User: The target is a bacterial glutaredoxin: MNSKKNIKIYTTNACGYCKKAKALLNLYDVSYQELIIKNDKDRDYMADLSGGKRTVPQIFIDNLNVGGYDDIYALHKDGKLKNLLI
The starting nanobody is: EVQLVESGGGLVQPGGSLRLSCAASGGSSSLDLVGWFRQAPGKEREFVAAINTRVNERAYADSVKGRFTISADNSKNTAYLQMNSLKPEDTAVYYCAKLGYSSSGDWGQGTLVTVSS

Predicted structure:
């Protein structure tokens, strides 16, 4: 089964790229935890985990930051995203 | 454009060790997010390990956890895969790739690892 990876995505409400990122994860039928950024403290925490990146979305697979939507889309197009998620 | 070249493969006995190298050249010198993949005969390519050097985060496939270690040396723009306690099931062509937005779509030639007595 595909549920062995711990997948997290940081988002905000009303975020177009966040919706696209979640749709891409759903295409692979994987479970993930959505962590909604509500204030500057939440964003600072996400930035610390992502090497200073403050934009959403930010995706983590087994605590490995793999980047935002553009990053996972590139992995998807390259045929590498499935291997990381499953 | 970044080009990644795999090396260090070879024939090794079960229980042995090998260290693979993934050297970057060309346009980008940064190996921020690098992964190793492998493809055994008749099987699909599978993930082995990845490292995010900006935050020193690593991930491994379950089949290699505790036996393989990914690392990077930024001064040489090179990532490494230390493979210990090798098993015949680890026999495959190993590929490295820069991951994320700046990734290349093309796989390299890879480096063959054969684990056999």
């Amino acid at each position: 089964m595909n549920s062995k990876k711990n997948i997290k995505i940081y988002t905000t409400n009303a975020c177009g790229y966040c919706k696209k990122a979640k749709a891409l994860l759903n295409l692979y039928d994987v479970s993930y935890q959505e962590l909604i950024i509500k204030n500057d403290k939440d964003r600072d925490y996400m930035a610390d985990l992502s090497g200073g990146k403050r934009t959403v979305p930010q995706i983590f697979i087994d605590n490995l930051n793999v980047g935002g939507y553009d990053d996972i889309y590139a992995l998807h197009k390259d045929g590498k995203l499935k291997n990381l998620l499953i | 454009e970044v080009q990644l070249v795999e090396s260090g493969g070879g024939l090794v006995q079960p229980g042995g060790s090998l260290r693979l190298s993934c050297a970057a050249s060309g346009g980008s010198s940064s190996l921020d997010l690098v992964g190793w993949f492998r493809q055994a005969p008749g099987k699909e390519r599978e993930f082995v390990a990845a490292i995010n050097t900006r935050v020193n985060e690593r991930a491994y496939a379950d089949s290699v956890k505790g036996r393989f270690t990914i690392s990077a040396d930024n001064s040489k723009n090179t990532a490494y895969l230390q493979m210990n306690s090798l098993k015949p099931e680890d026999t495959a062509v190993y590929y490295c790739a820069k991951l994320g937005y700046s990734s290349s779509g093309d796989w390299g030639q890879g480096t063959l690892v054969t684990v056999s007595s």
How does it sit?

Reply: All structures and binding effects here are computed predictions, not measurements. Numbering is sequential along each chain. The binder's CDR2 meets target S50, G51, L64 and N65, while CDR1's L33 covers target L64 and V66. CDR3 lies along target D70, D71, L75, D78 and K80, and the framework meets target K80, N83 and L84.

User: With that as our baseline, is binder variant A50W+G100K stronger or weaker?

Reply: Much weaker, by prediction. Both small residues graze the target, A50 at target L64 and G100 at target D71, A74 and L75. The variant cannot be placed reliably, perhaps for lack of room.

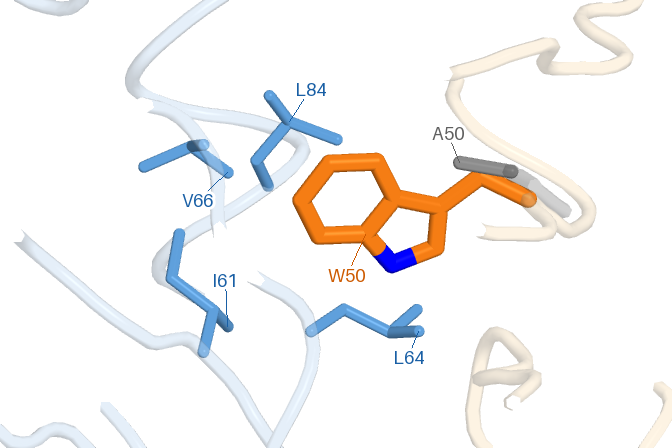
A50W, old side chain gray and new orange, with target I61, L64, V66 and L84 in blue. In every panel, a dashed line is a polar contact in that particular model; the text counts only contacts that most of the models share.

User: S103K+G105S binds about as well as the baseline. True or false?

Reply: False; predicted binding is worse. S103's hydrogen bond to target D78 disappears, as does S104's backbone bond to target K80, which S105 only brushes. Lysine finds no lasting partner despite the nearby acid.

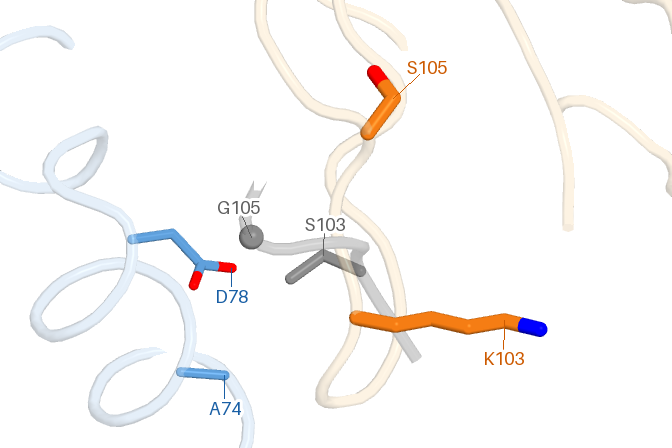
S103K+G105S with target A74 and D78.

User: Evaluate S103E: better, worse or equivalent?

Reply: Worse, as modelled. The same hydrogen bonds vanish. Since neither charge replaces serine, its short hydroxyl side chain is probably what suits target D78.

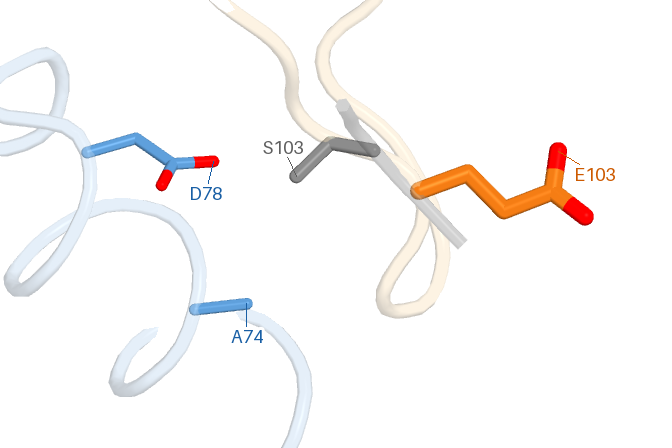
S103E with target A74 and D78.

User: Is L33M+G105K stronger or weaker?

Reply: It is predicted far weaker. Baseline L33 rests against target L64 and V66, and G105 skims target D78 and K80. The variant has no dependable placement, and neither change can be singled out.

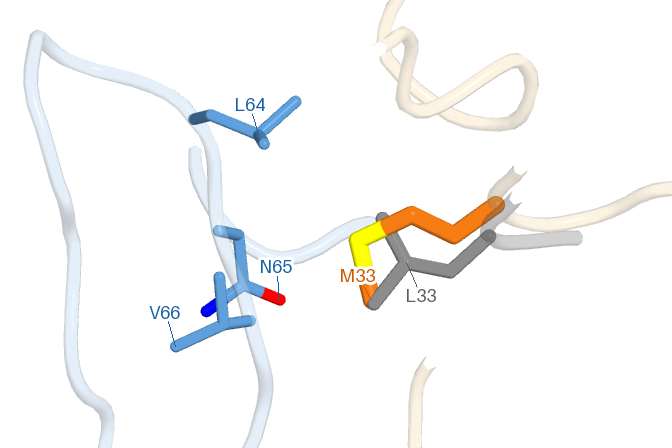
L33M with target L64, N65 and V66.

User: True or false: I51L+Y101F+G105Y matches the baseline?

Reply: False; expected binding is far worse. Y101 originally lies against target D70 and makes a backbone bond to target D71, while I51 and G105 make only glancing contact. The changes remove Y101's hydroxyl and add bulk at 105, but the variant's position is too uncertain to show what matters.

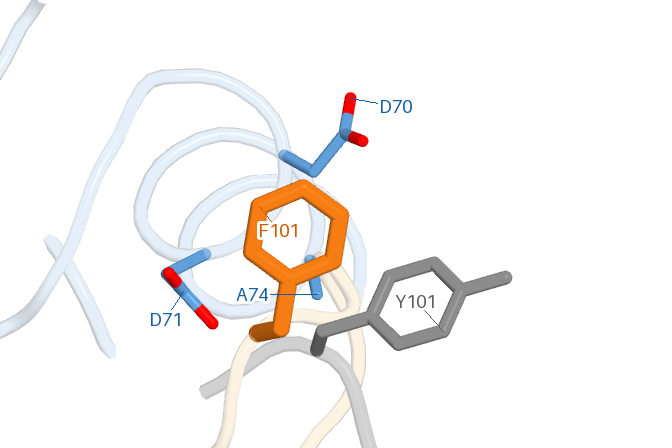
Y101F laid onto the earlier pose, with target D70, D71 and A74.

User: How does A59P+L99V+G105N rate?

Reply: Far worse by prediction, with no trustworthy pose. Baseline A59 touches target L64, and L99 reaches target L75 and L84. Proline might distort the backbone, or valine fall short of those leucines.

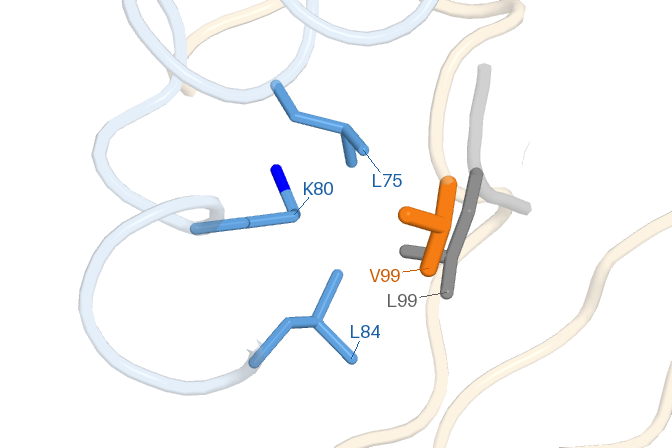
L99V laid onto the earlier pose, with target L75, K80 and L84.

User: Stronger or weaker with V55Y+G100R+Y101N?

Reply: Much weaker, as computed, and its placement is unresolved. Larger residues replace V55, beside target S50, and G100, while Y101's ring beside target D70 goes. Crowding is one possible cause.

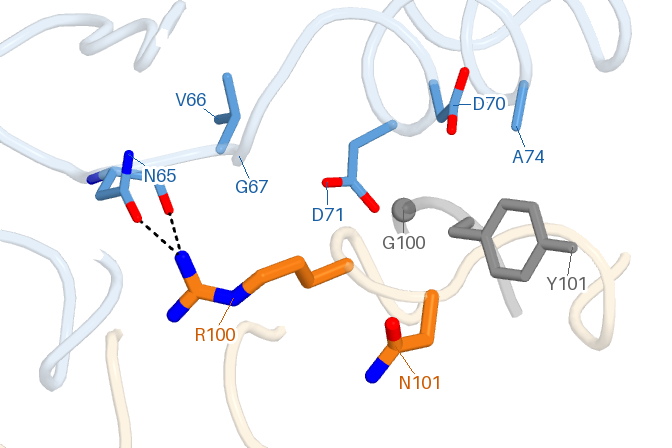
G100R+Y101N with target N65, D70, D71 and A74.

User: Claim: L99I+S103Q equals the baseline. True?

Reply: False; it is predicted worse. I99 still meets target L75 and L84, but Q103 loses target D78, and S104 its bond to target K80. New hydrogen bonds elsewhere, to target N65, D71 and K80, apparently do not compensate.

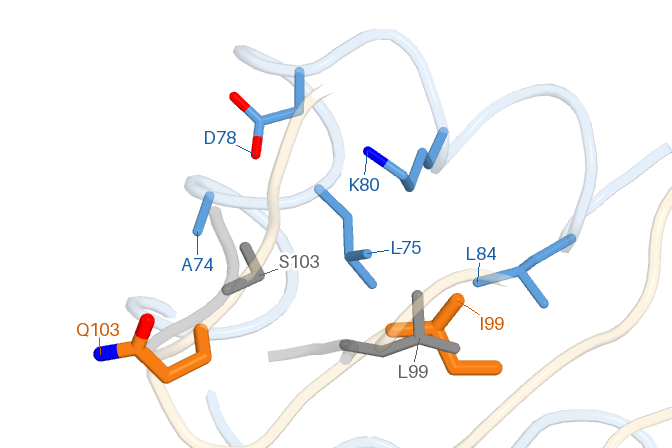
L99I+S103Q with target L75, D78, K80 and L84.

User: Evaluate I51T+Y101K.

Reply: A better predicted binder, so it becomes the baseline. T51, like isoleucine, only grazes target L64. K101 keeps the backbone bond to target D71 and now lies against both target D70 and D71. The backbone bond to target K80 shifts from S104 to G105. A positive charge plausibly suits those aspartates, though this step isolates neither change.

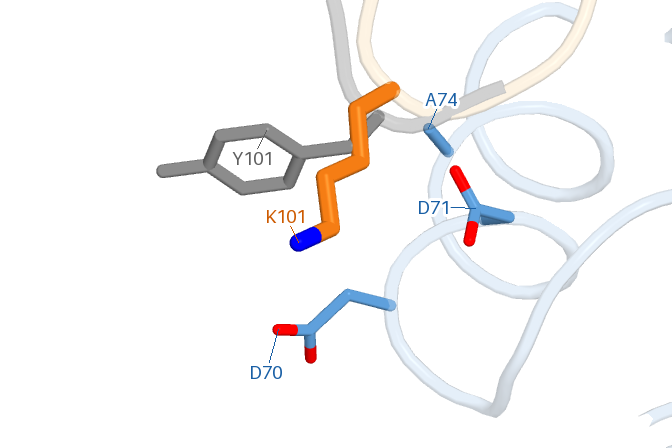
Y101K with target D70, D71 and A74.

User: Is V55P+S103G+G105N stronger or weaker than that baseline?

Reply: Far weaker in prediction, without a credible pose. It removes the hydroxyl that bonds target D78, and alters backbone freedom at V55, beside target S50, and G105, which bonds target D78 and K80. Any of these could contribute.

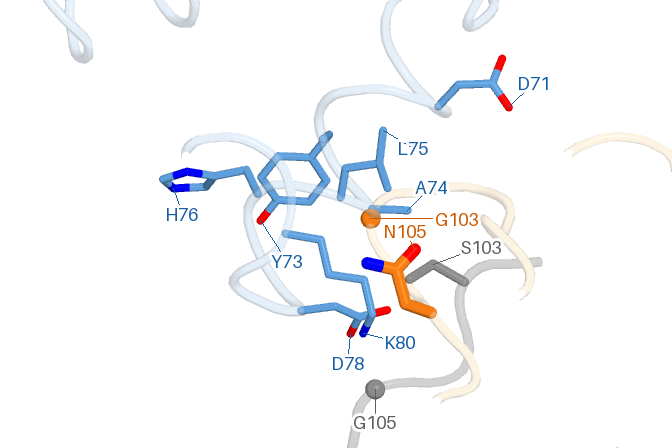
S103G+G105N laid onto the earlier pose, with target A74, D78 and K80.

User: L33P+S103A+S104N leaves binding about equal. True or false?

Reply: False; modelled binding is far worse, and no reliable arrangement emerges. S104 hardly contacts the target, so likelier causes are losing L33 against target L64 and V66, or S103's bond to target D78.

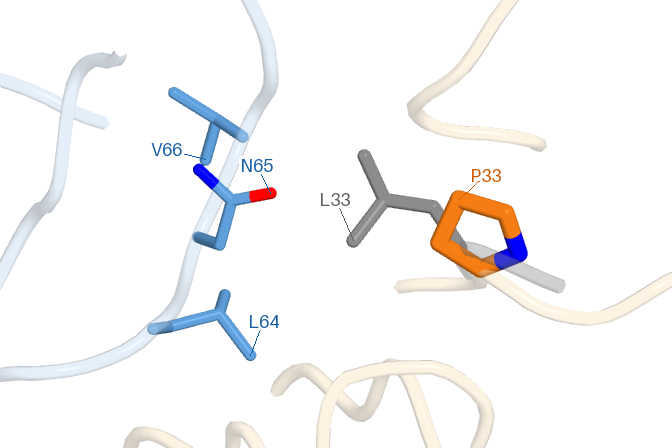
L33P laid onto the earlier pose, with target L64, N65 and V66.

User: And L33P+S104G: better, worse or equivalent?

Reply: Predicted far worse, again without a settled position, although S103 remains. Suspicion falls on proline, which may bend CDR1 away from target L64 and V66, but it is not tested alone.

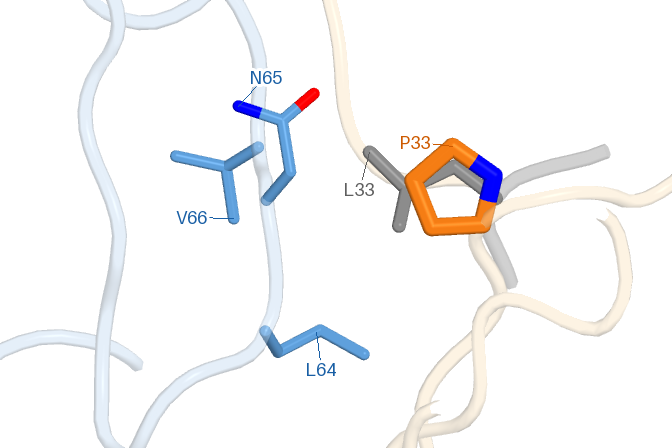
L33P with target L64, N65 and V66.

User: Does V55I bind more strongly or more weakly?

Reply: More weakly, by prediction. Both side chains touch target S50, so the contacts do not explain it; the extra methyl group may fit poorly.

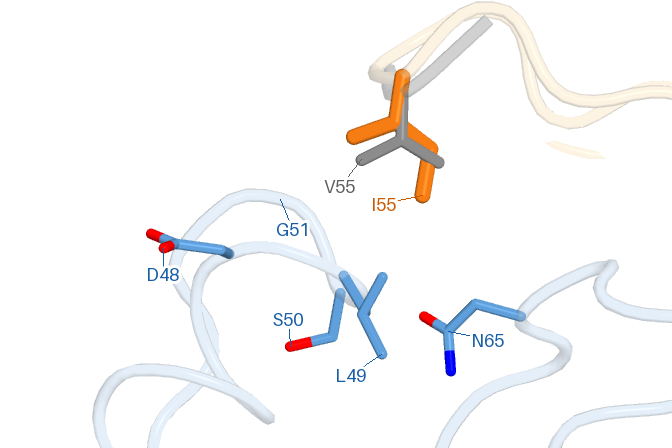
V55I with target L49, S50, G51 and N65.

User: True or false: V55A and the baseline bind about equally?

Reply: False; V55A is predicted better and joins the baseline. Alanine still touches target S50. Together with the isoleucine result, this suggests a snug spot favoring a small side chain.

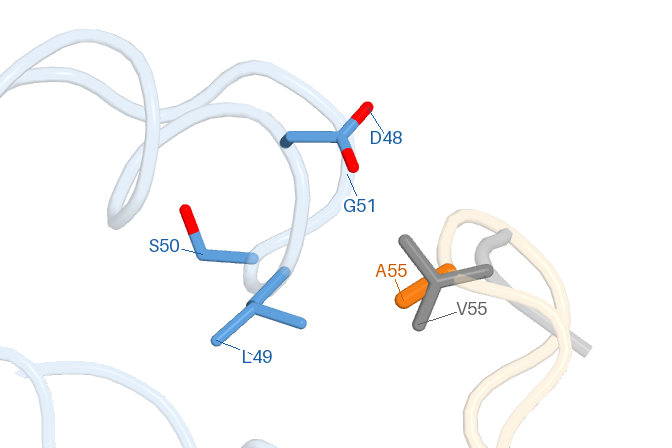
V55A with target D48, L49, S50 and G51.

User: Evaluate S29A.

Reply: Equivalent in predicted binding, so it is not kept. Neither residue at this CDR1 position holds a target contact.

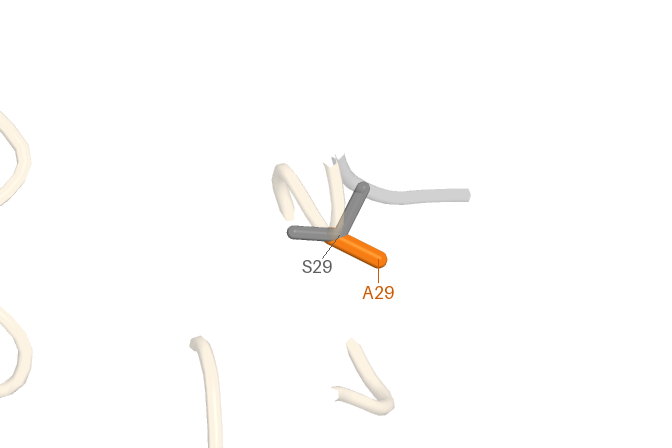
S29A, with no target residue close enough to draw.

User: Is L33Q+E57S+G105A stronger or weaker?

Reply: Neither; expected binding is similar, and the baseline stands. Q33 trades hydrophobic packing for a hydrogen bond to target V66's backbone, S57 preserves glutamate's contacts with target L64 and N65, and A105 touches target D78 instead of bonding target K80. K101 loses target D70 while other contacts form, so gains and losses may cancel.

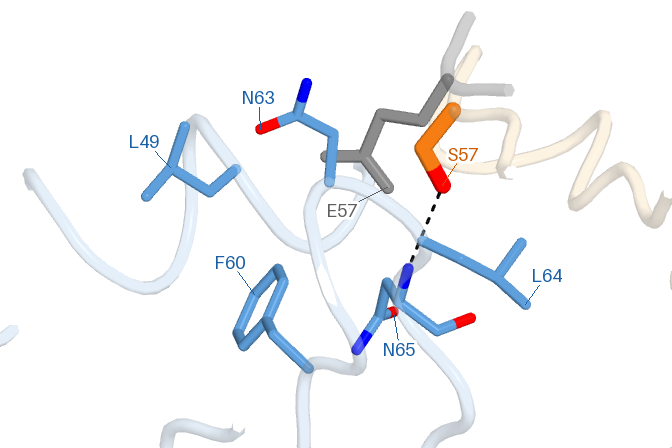
E57S with target L49, N63, L64 and N65.

User: Claim: S28D+E57N+S104P binds like the baseline. True or false?

Reply: False; it is predicted better and becomes the baseline. N57 retains E57's contacts, adds hydrogen bonds to the backbones of target L49 and N63, and nestles against the latter. Nearby, N52 gains a bond to target N65 and R54 settles against target G51, though L99 loses target L84. Positions 28 and 104 make no steady contact before or after. N57's amide, both donor and acceptor, is therefore the likeliest contributor, although it is not isolated.

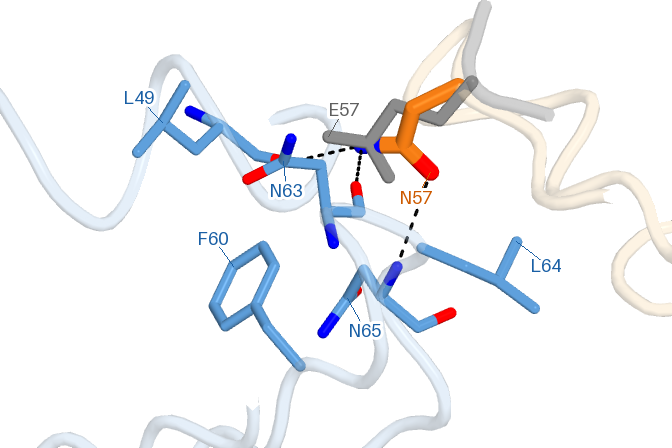
E57N with target L49, N63, L64 and N65.

User: Better, worse or equivalent for G100V?

Reply: Worse, as computed. Valine gains no stable contact where glycine skims the target helix. K101 loses target D70 and its backbone bond to target D71, and N52 loses a bond to target N65, despite gains at target L84 and D78. Glycine probably permits the loop shape that positions K101.

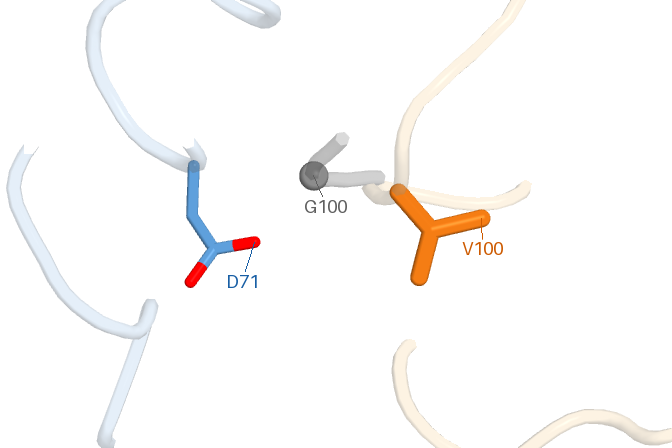
G100V with target D71.

User: Is T51Y+N52Q+A55Y stronger or weaker?

Reply: Far weaker by prediction, with no clear placement. Glutamine lengthens the side chain bonding target N65, and tyrosines replace small residues beside target L64 and S50. Crowding would fit the earlier results at 55, but the causes cannot be separated.

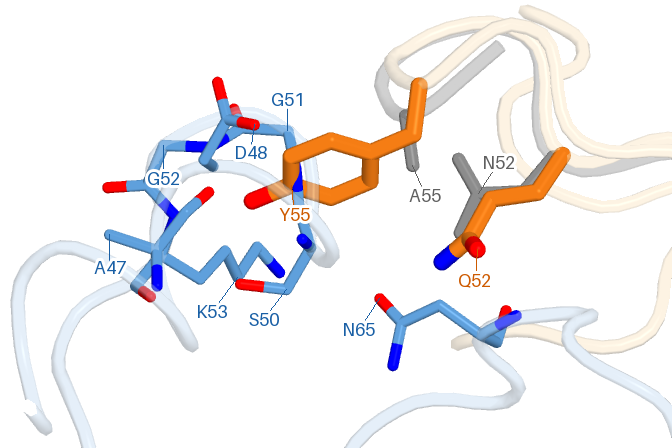
A55Y+N52Q laid onto the earlier pose, with target S50, G51, K53 and N65.

User: Which design comes out best overall?

Reply: The one carrying S28D+I51T+V55A+E57N+Y101K+S104P, predicted to bind far better than the start, with a confidently modelled interface.
Its sequence is: EVQLVESGGGLVQPGGSLRLSCAASGGDSSLDLVGWFRQAPGKEREFVAATNTRANNRAYADSVKGRFTISADNSKNTAYLQMNSLKPEDTAVYYCAKLGKSSPGDWGQGTLVTVSS

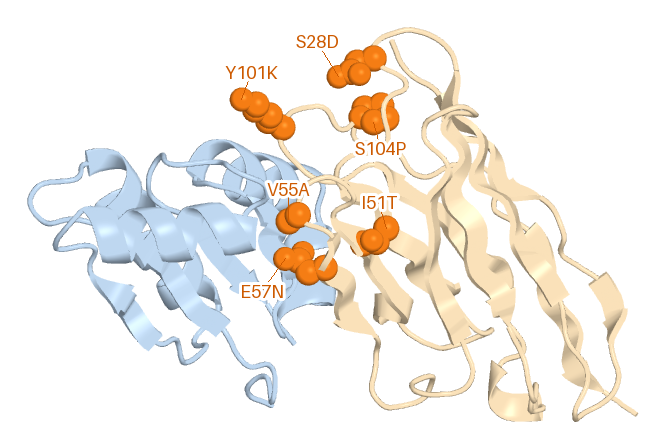
The final complex, target pale blue and binder pale orange, with side chains that differ from the start as orange spheres.

User: What does this target want from a binder?

Reply: The predictions favor short amides at binder 52 and 57 to hydrogen-bond the backbone around target N65, and small A55 against target S50. In CDR3 they favor flexible G100, positive K101 beside target D70 and D71, and S103's hydroxyl for target D78. Binder L33, A59 and L99 cover target L64, V66 and L75, although glutamine at 33 is tolerated in one combination. The unchanged framework residues F37, R45, F47 and W107 hold target K80, N83 and L84.

They argue against enlarging binder 55 or 100, or putting longer side chains at 103. Proline at 33 and bulky residues at 105 also look unfavorable, though that evidence comes only from combined changes.